User: The target is a DUF2147 domain-containing protein from Pseudomonadota.

Target sequence: MVGDTIMTMARITTVVAGMLAVAAGASAAQANLRPGAPAVIGRWANPRGTLAVQTGRCADGALCGQIVWASPQARAEARGAGLPDLVGTQLLRGYRRNKSGAWEGKVFVPDMGRTFSSRIHQSSPATLTITGCVVGTFLCKSQTWHRVA

Starting minibinder: NDEEMKELFKDLVFLADYMSKYFDKKLKKELKEAYKSGIYGSPKAKKLFPKALKIIKEYFDKN

Folding the sequences together gives this model.
């Protein structure tokens, strides 16, 4: 008897890209996805693959990031905790480049309802290291986020 | 410097409430009193800061 089959949740799915419309004029890729795209601008997934954040420019040229996707389970957990929908949340706020080339700003932590000091360092075209600190600069934790677009 | 300490204690008070079950009532009260007093160089405040940091660090290490 396989007691908890939760371990069998490892459903490996491969998806074939569909192509679509014969859009006579719209190339979203104008859509030529820029090779070597502006390094920090993109869509990034957290280590667990439960969130995706779109980075972009916001007021005064700062770097910001909004959650544009969250797994159904993560959204349900947030609802069960009484939190607003994760999609649409401005997670990364007001980052500006410092002297060392890293970005300094604030990260919003939904379950605490507050922002904390944060730094973003892009370690490769495909990876961002996001560091957040909860008491000044004393207690910090880093995550490596991966580009998904 | 005092403004930096004020912000640090504000964070400690917030986190102590957020993770309330890891902070006993006396410690939470002392943190709030230190924050309200504005006196961060006292021997009491100097003992409170690392004590609170340790509890918070242990919480996040479990997570």
């Amino acid at each position: 008897m396989v007691g908890d089959t939760i371990m069998t949740m490892a459903r490996i799915t491969t998806v074939v890209a569909g192509m679509l419309a014969v859009a006579a004029g719209a190339s979203a890729a104008q859509a030529n996805l820029r090779p070597g795209a502006p390094a920090v601008i993109g869509r990034w997934a957290n280590p667990r693959g439960t969130l995706a954040v779109q980075t972009g420019r916001c007021a005064d040229g700062a770097l910001c990031g909004q959650i544009v996707w969250a797994s159904p389970q993560a959204r349900a957990e947030a609802r069960g905790a009484g939190l607003p929908d994760l999609v649409g949340t401005q997670l990364l706020r007001g980052y500006r480049r410092n002297k060392s080339g890293a970005w300094e700003g604030k990260v919003f932590v939904p379950d605490m309802g507050r922002t904390f000091s944060s730094r973003i360092h892009q370690s490769s075209p495909a990876t961002l290291t996001i560091t957040g600190c909860v008491v000044g600069t004393f207690l910090c934790k880093s995550q490596t986020w991966h580009r998904v677009a | 410097n005092d403004e930096e300490m004020k912000e640090l204690f504000k964070d400690l008070v917030f986190l102590a409430d957020y993770m309330s079950k890891y902070f006993d009532k006396k410690l939470k009260k002392e943190l709030k009193e230190a924050y309200k007093s504005g006196i961060y160089g006292s021997p009491k405040a100097k003992k409170l800061f690392p004590k609170a940091l340790k509890i918070i660090k242990e919480y996040f290490d479990k997570n």

All structures and effects here are computed predictions, not measurements.

Binder L53, in helix 3, rests against target V135, F138 and L139. Should L53Y be avoided?

Expert: Yes, predicted binding drops sharply, so the starting design remains the parent. The mutant cannot be placed reliably on the target, perhaps because tyrosine is too bulky for this hydrophobic patch.

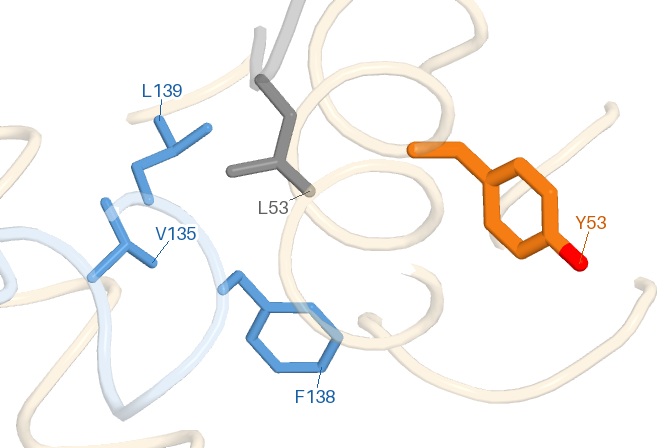
L53Y overlaid on the parent's pose near target V135, F138 and L139, with the old side chain gray, the new orange and target residues blue. In every panel, a dashed line is a polar contact in that particular model; a bond that most other predictions lack is treated as absent in the text.

User: Binder I56, in helix 3, touches target L139. Does I56V cost any binding?

Expert: No cost; predicted binding holds, and the parent stays. Valine still reaches target L139, so the missing carbon seems dispensable. Binder F60 also picks up target T8.

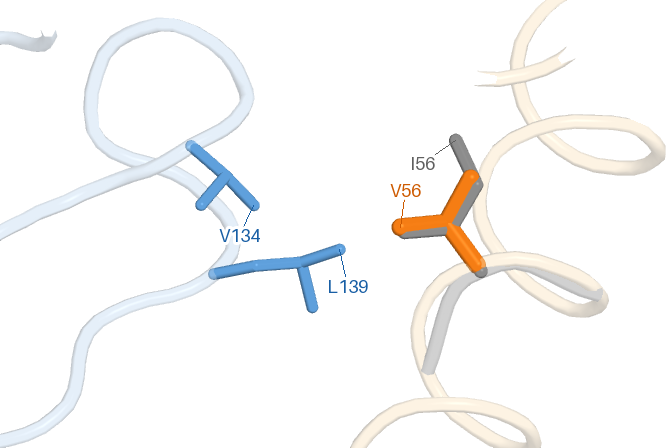
I56V beside target V134 and L139.

User: In helix 3, binder F49 contacts target V135 and F138. Binder F60 meets target M112 and V134 and makes a backbone hydrogen bond to K141. Any penalty from F49L/F60H?

Expert: Yes, a predicted penalty. No dependable pose emerges, so contacts cannot show which swap is responsible.

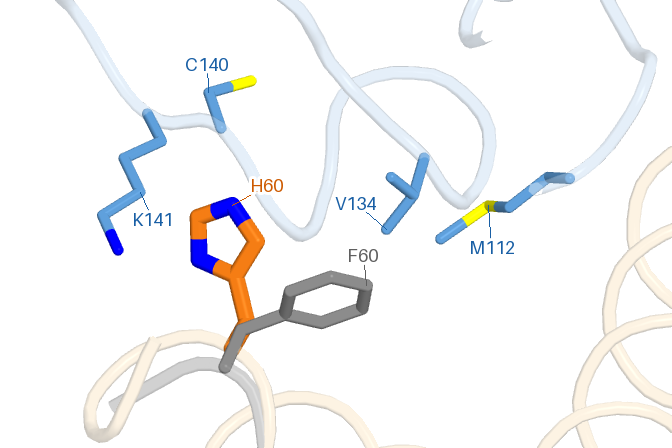
F60H overlaid on the parent's pose near target M112, V134 and K141.

User: Binder F14, in helix 1, lies against target M112 and R114. True or false: F14H would outperform the parent.

Expert: False, it is predicted to underperform. Histidine touches and hydrogen-bonds to target R114 but loses M112, suggesting that the polar bond cannot replace hydrophobic coverage.

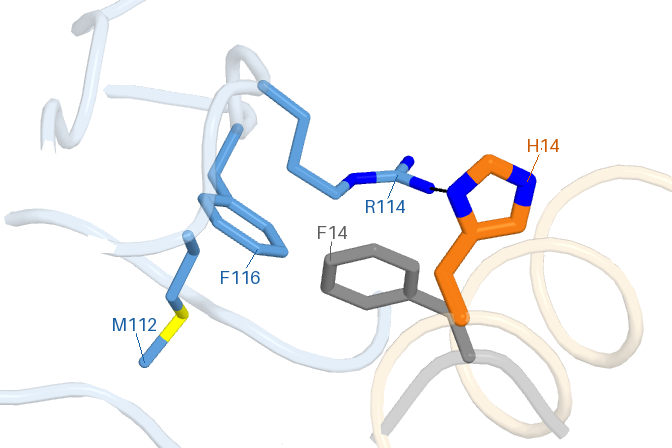
F14H beside target M112, R114 and F116.

User: Binder D11, in helix 1, salt-bridges target R114 and touches V135. Binder loop residue N63 grazes target K141. True or false: D11M/N63E no longer binds as well as the parent.

Expert: True, modelled binding weakens. Methionine contacts target R114, F116 and V135 without the salt bridge, glutamate pairs with target R11, and binder L8 loses target F138. Removing the aspartate may hurt, though neither swap is isolated.

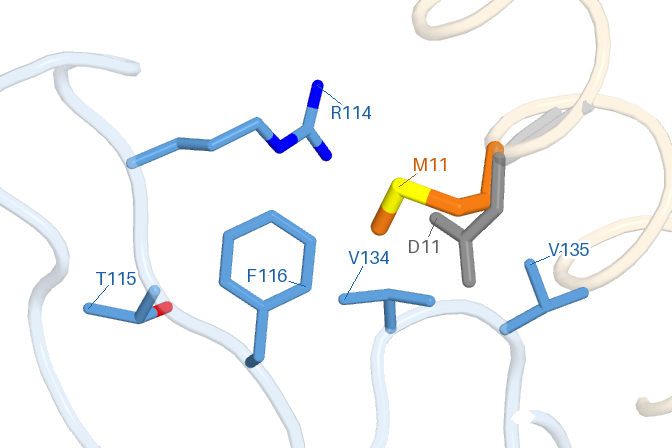
D11M beside target R114, F116 and V135.

User: Binder F14 covers target M112 and R114, and binder F49 covers target V135 and F138. Should F14W/F49M be avoided?

Expert: Not necessarily; it is predicted neutral, leaving the parent unchanged. The pose shifts and methionine has no lasting contact. Tryptophan keeps target M112 and R114, probably because it too offers a broad aromatic face.

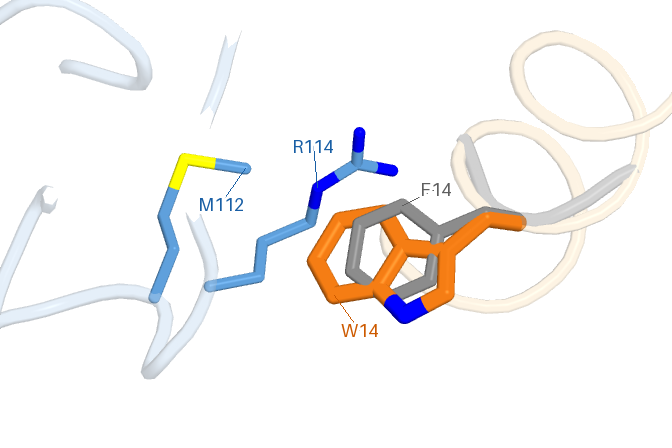
F14W beside target M112 and R114.

User: In helix 3, binder L53 touches target V135, F138 and L139, and binder K57 shares that last contact. Does L53E/K57L cost anything?

Expert: Yes, some predicted binding is lost. Both new residues touch only target L139, the pose moves, and binder F49 loses target V135. A carboxylate may suit this greasy patch poorly, though either swap could contribute.

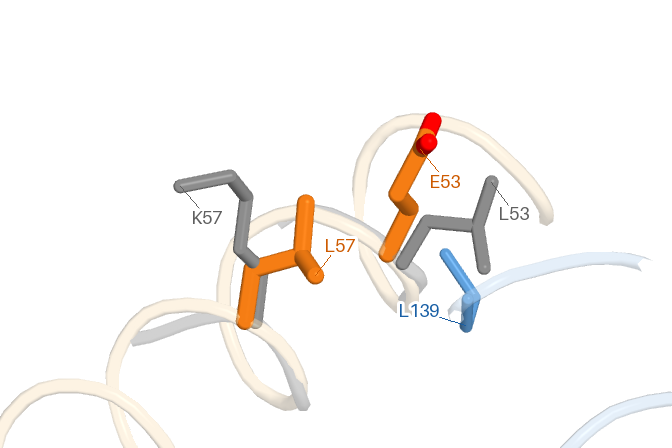
L53E/K57L beside target L139.

User: Binder Y18, in helix 1, hydrogen-bonds to target D111 and touches M112. Binder F49 meets target V135 and F138. Any penalty from Y18F/F49H?

Expert: Yes, a computed penalty, with no trustworthy pose. Removing the hydroxyl or putting a polar ring against hydrophobic residues could each be the cause.

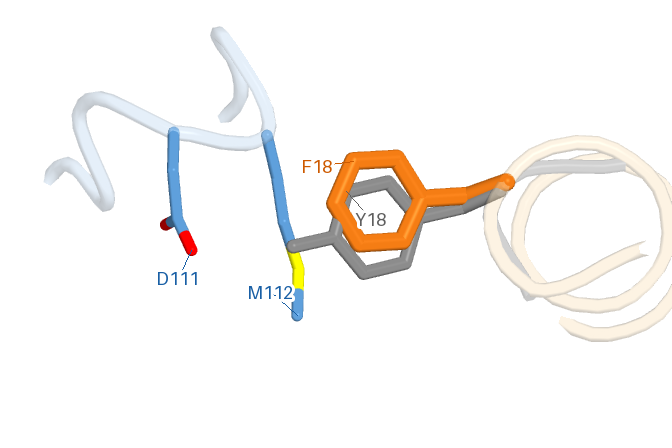
Y18F overlaid on the parent's pose near target D111 and M112.

User: Binder K57 leans on target L139. True or false: K57R would outperform the parent.

Expert: False, the two are predicted to tie, so lysine stays. Arginine keeps that contact, presumably through its similar hydrocarbon stem.

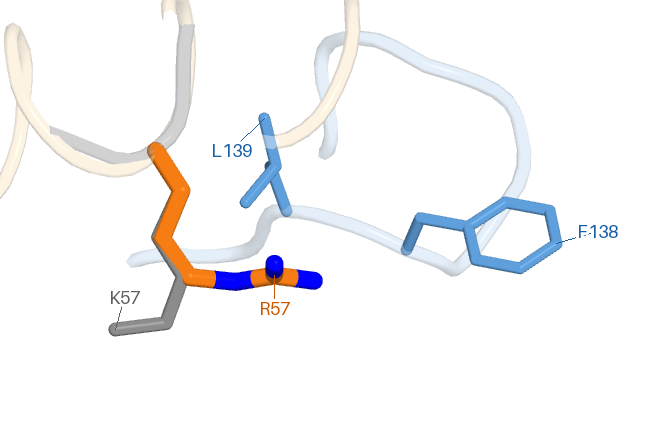
K57R beside target F138 and L139.

User: Binder L53 contacts target V135, F138 and L139. Binder F60 contacts target M112 and V134, with a backbone bond to K141. True or false: L53K/F60L no longer binds as well as the parent.

Expert: False; it is predicted to bind better and becomes the parent. Both new residues touch target L139, and the backbone bond survives. Binder F49 loses target V135, and binder K57 loses target L139. These contacts don't explain the gain.

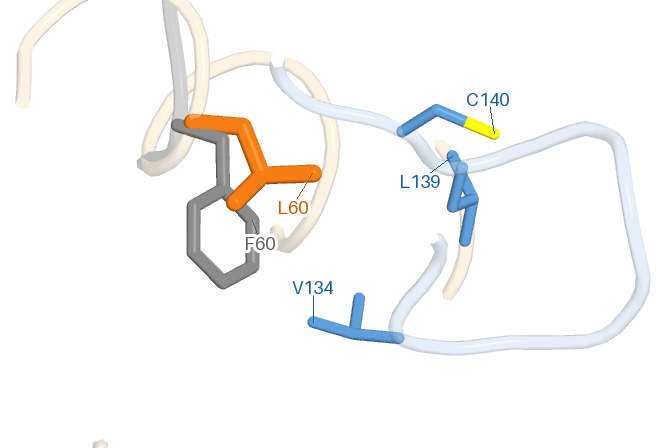
F60L beside target V134, L139 and C140.

User: Binder F14 meets target M112 and R114, while binder L60 touches target L139 and bonds to K141. Should F14D/L60F be avoided?

Expert: Yes, expected binding drops. Aspartate salt-bridges target R114 but gives up M112, while phenylalanine meets target M7, T8, L139 and K141 without the backbone bond. In the shifted pose, binder L8 and F49 lose target F138, and binder K10 nears the like-charged target R114. As with F14H, lost hydrophobic coverage may contribute.

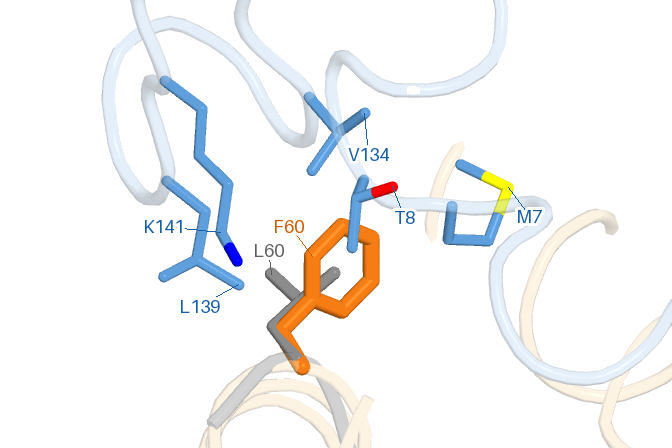
L60F beside target M7, T8, L139 and K141.

User: Binder L8, in helix 1, touches target F138, while binder A34, in helix 2, has no stable target contact. Does L8A/A34V cost anything?

Expert: No, it gains predicted binding and becomes the parent. Alanine meets target V135 and F138, and valine stays off the interface. As the pose shifts, binder M5 reaches target F138, binder E7 salt-bridges target K106, and binder D11 meets target F116, although binder Y18 loses its bond to target D111. Alanine may let helix 1 settle closer, but valine could also matter.

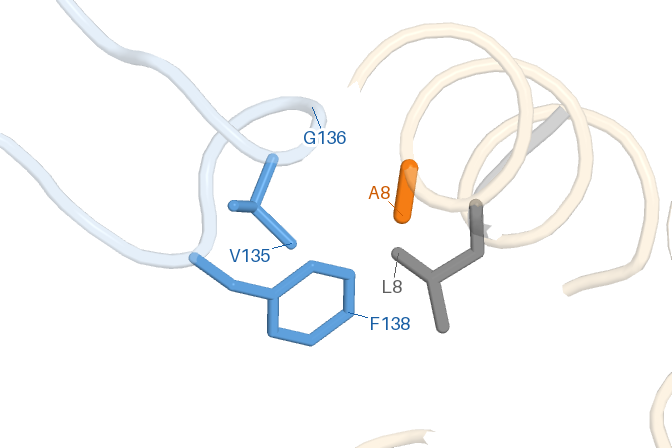
L8A beside target V135, G136 and F138.

User: Binder Y59, in helix 3, touches target M9 and I12 and hydrogen-bonds to the M9 backbone. Any penalty from Y59N?

Expert: None predicted, and no bonus either, so tyrosine stays. Asparagine makes no persistent contact, but the binder repositions so that its L60 meets target V134 and its D61 salt-bridges target K141, possibly compensating.

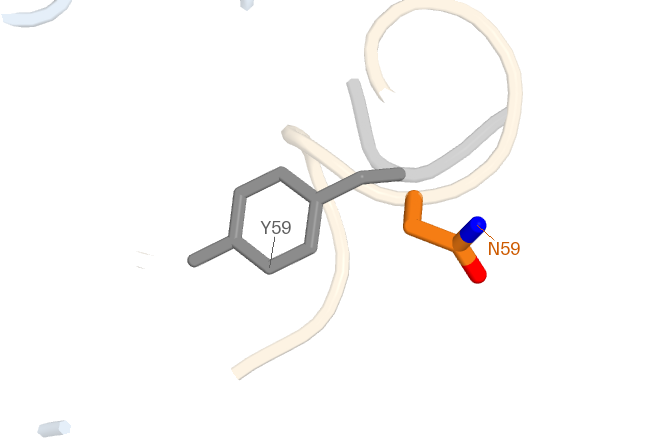
Y59N, with no target residue near enough to draw.

User: Binder D11 salt-bridges target R114, touches F116 and V135, and hydrogen-bonds to the V135 and G136 backbone. Binder K53 only brushes target F138 and L139. True or false: D11E/K53L would outperform the parent.

Expert: False, the prediction is a tie, and the parent stays. Glutamate keeps the packing and backbone bonds but not the salt bridge, and binder E7 loses its bridge to target K106. Leucine covers target V135, F138 and L139, perhaps offsetting those losses.

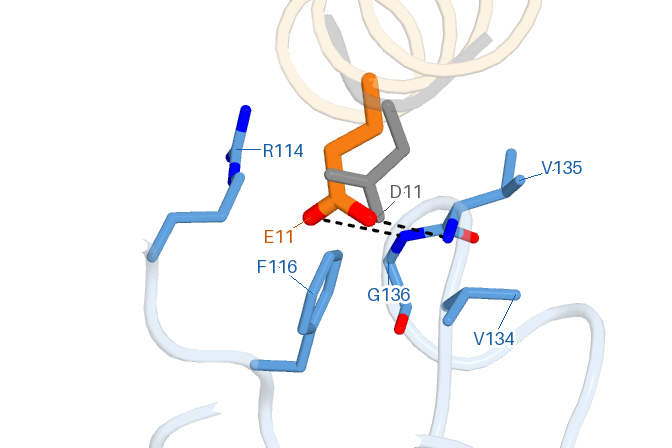
D11E beside target R114, F116, V135 and G136.

User: Binder K10, in helix 1, skims target R114. True or false: K10G no longer binds as well as the parent.

Expert: False; modelled binding improves, making this mutant the parent. Glycine also just skims target R114, so contacts offer little explanation. Removing a positive charge near that arginine may ease repulsion.

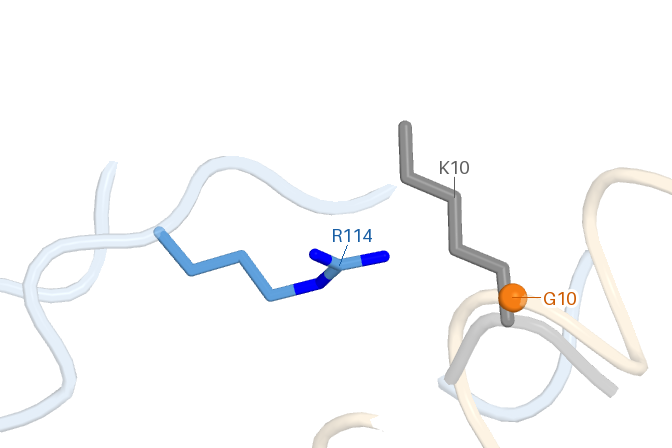
K10G beside target R114.

User: Binder A8 sits against target V135 and F138, and binder F14 against target M112, R114 and F116. Should A8I/F14L be avoided?

Expert: Yes, predicted binding falls steeply. Isoleucine keeps alanine's partners, but leucine retains only target R114. The pose shifts: helix 3 gains contacts, while binder M5 loses target F138 and binder E7 loses target K106 and S117. Added bulk, the missing ring, or both may unseat helix 1.

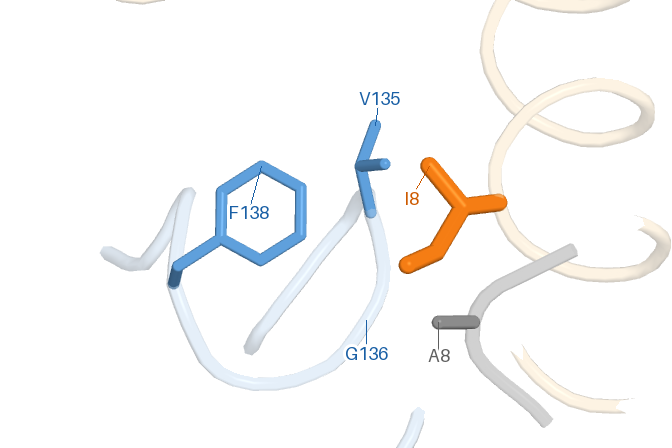
A8I beside target V135, G136 and F138.

User: Which design is best overall, and what does this target want?

Expert: The best carries L8A/K10G/A34V/L53K/F60L and is predicted to bind far better than the start, with a confidently modelled interface.

Final sequence: NDEEMKEAFGDLVFLADYMSKYFDKKLKKELKEVYKSGIYGSPKAKKLFPKAKKIIKEYLDKN

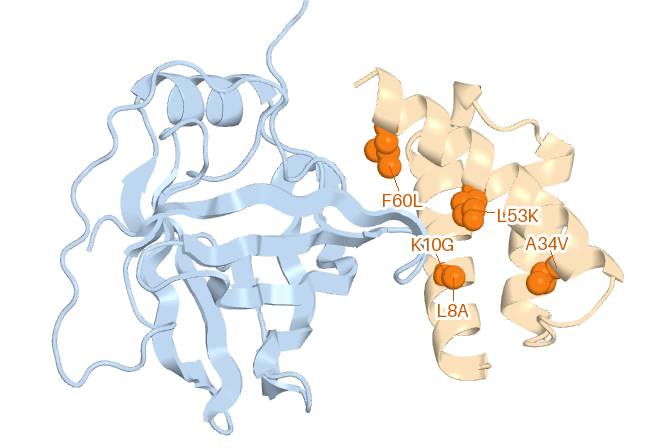
The final complex, with the target pale blue, the binder pale orange and side chains that differ from the start as orange spheres.

The predictions favor hydrophobic coverage of target M112, F116, V134, V135 and F138 by binder M5, A8, L12, F14, L15 and Y18 in helix 1. They favor a large aromatic at binder position 14 and, less certainly, a small residue at 8. Acidic binder residues at 7 and 11 complement target K106 and R114, with 11 also bonding to the target backbone, and glycine is preferred over lysine at 10.

In helix 3, binder F49 covers target V135 and F138, while binder K53, I56 and K57 lay aliphatic carbons against target L139. Valine at 56 and arginine at 57 are tolerated, and the gain from L53K/F60L belongs to the pair.

The predictions argue against tyrosine at binder position 53 and histidine at 14. From paired swaps only, they also caution against isoleucine at 8, methionine at 11, aspartate or leucine at 14, glutamate at 53, and histidine at 49 or 60.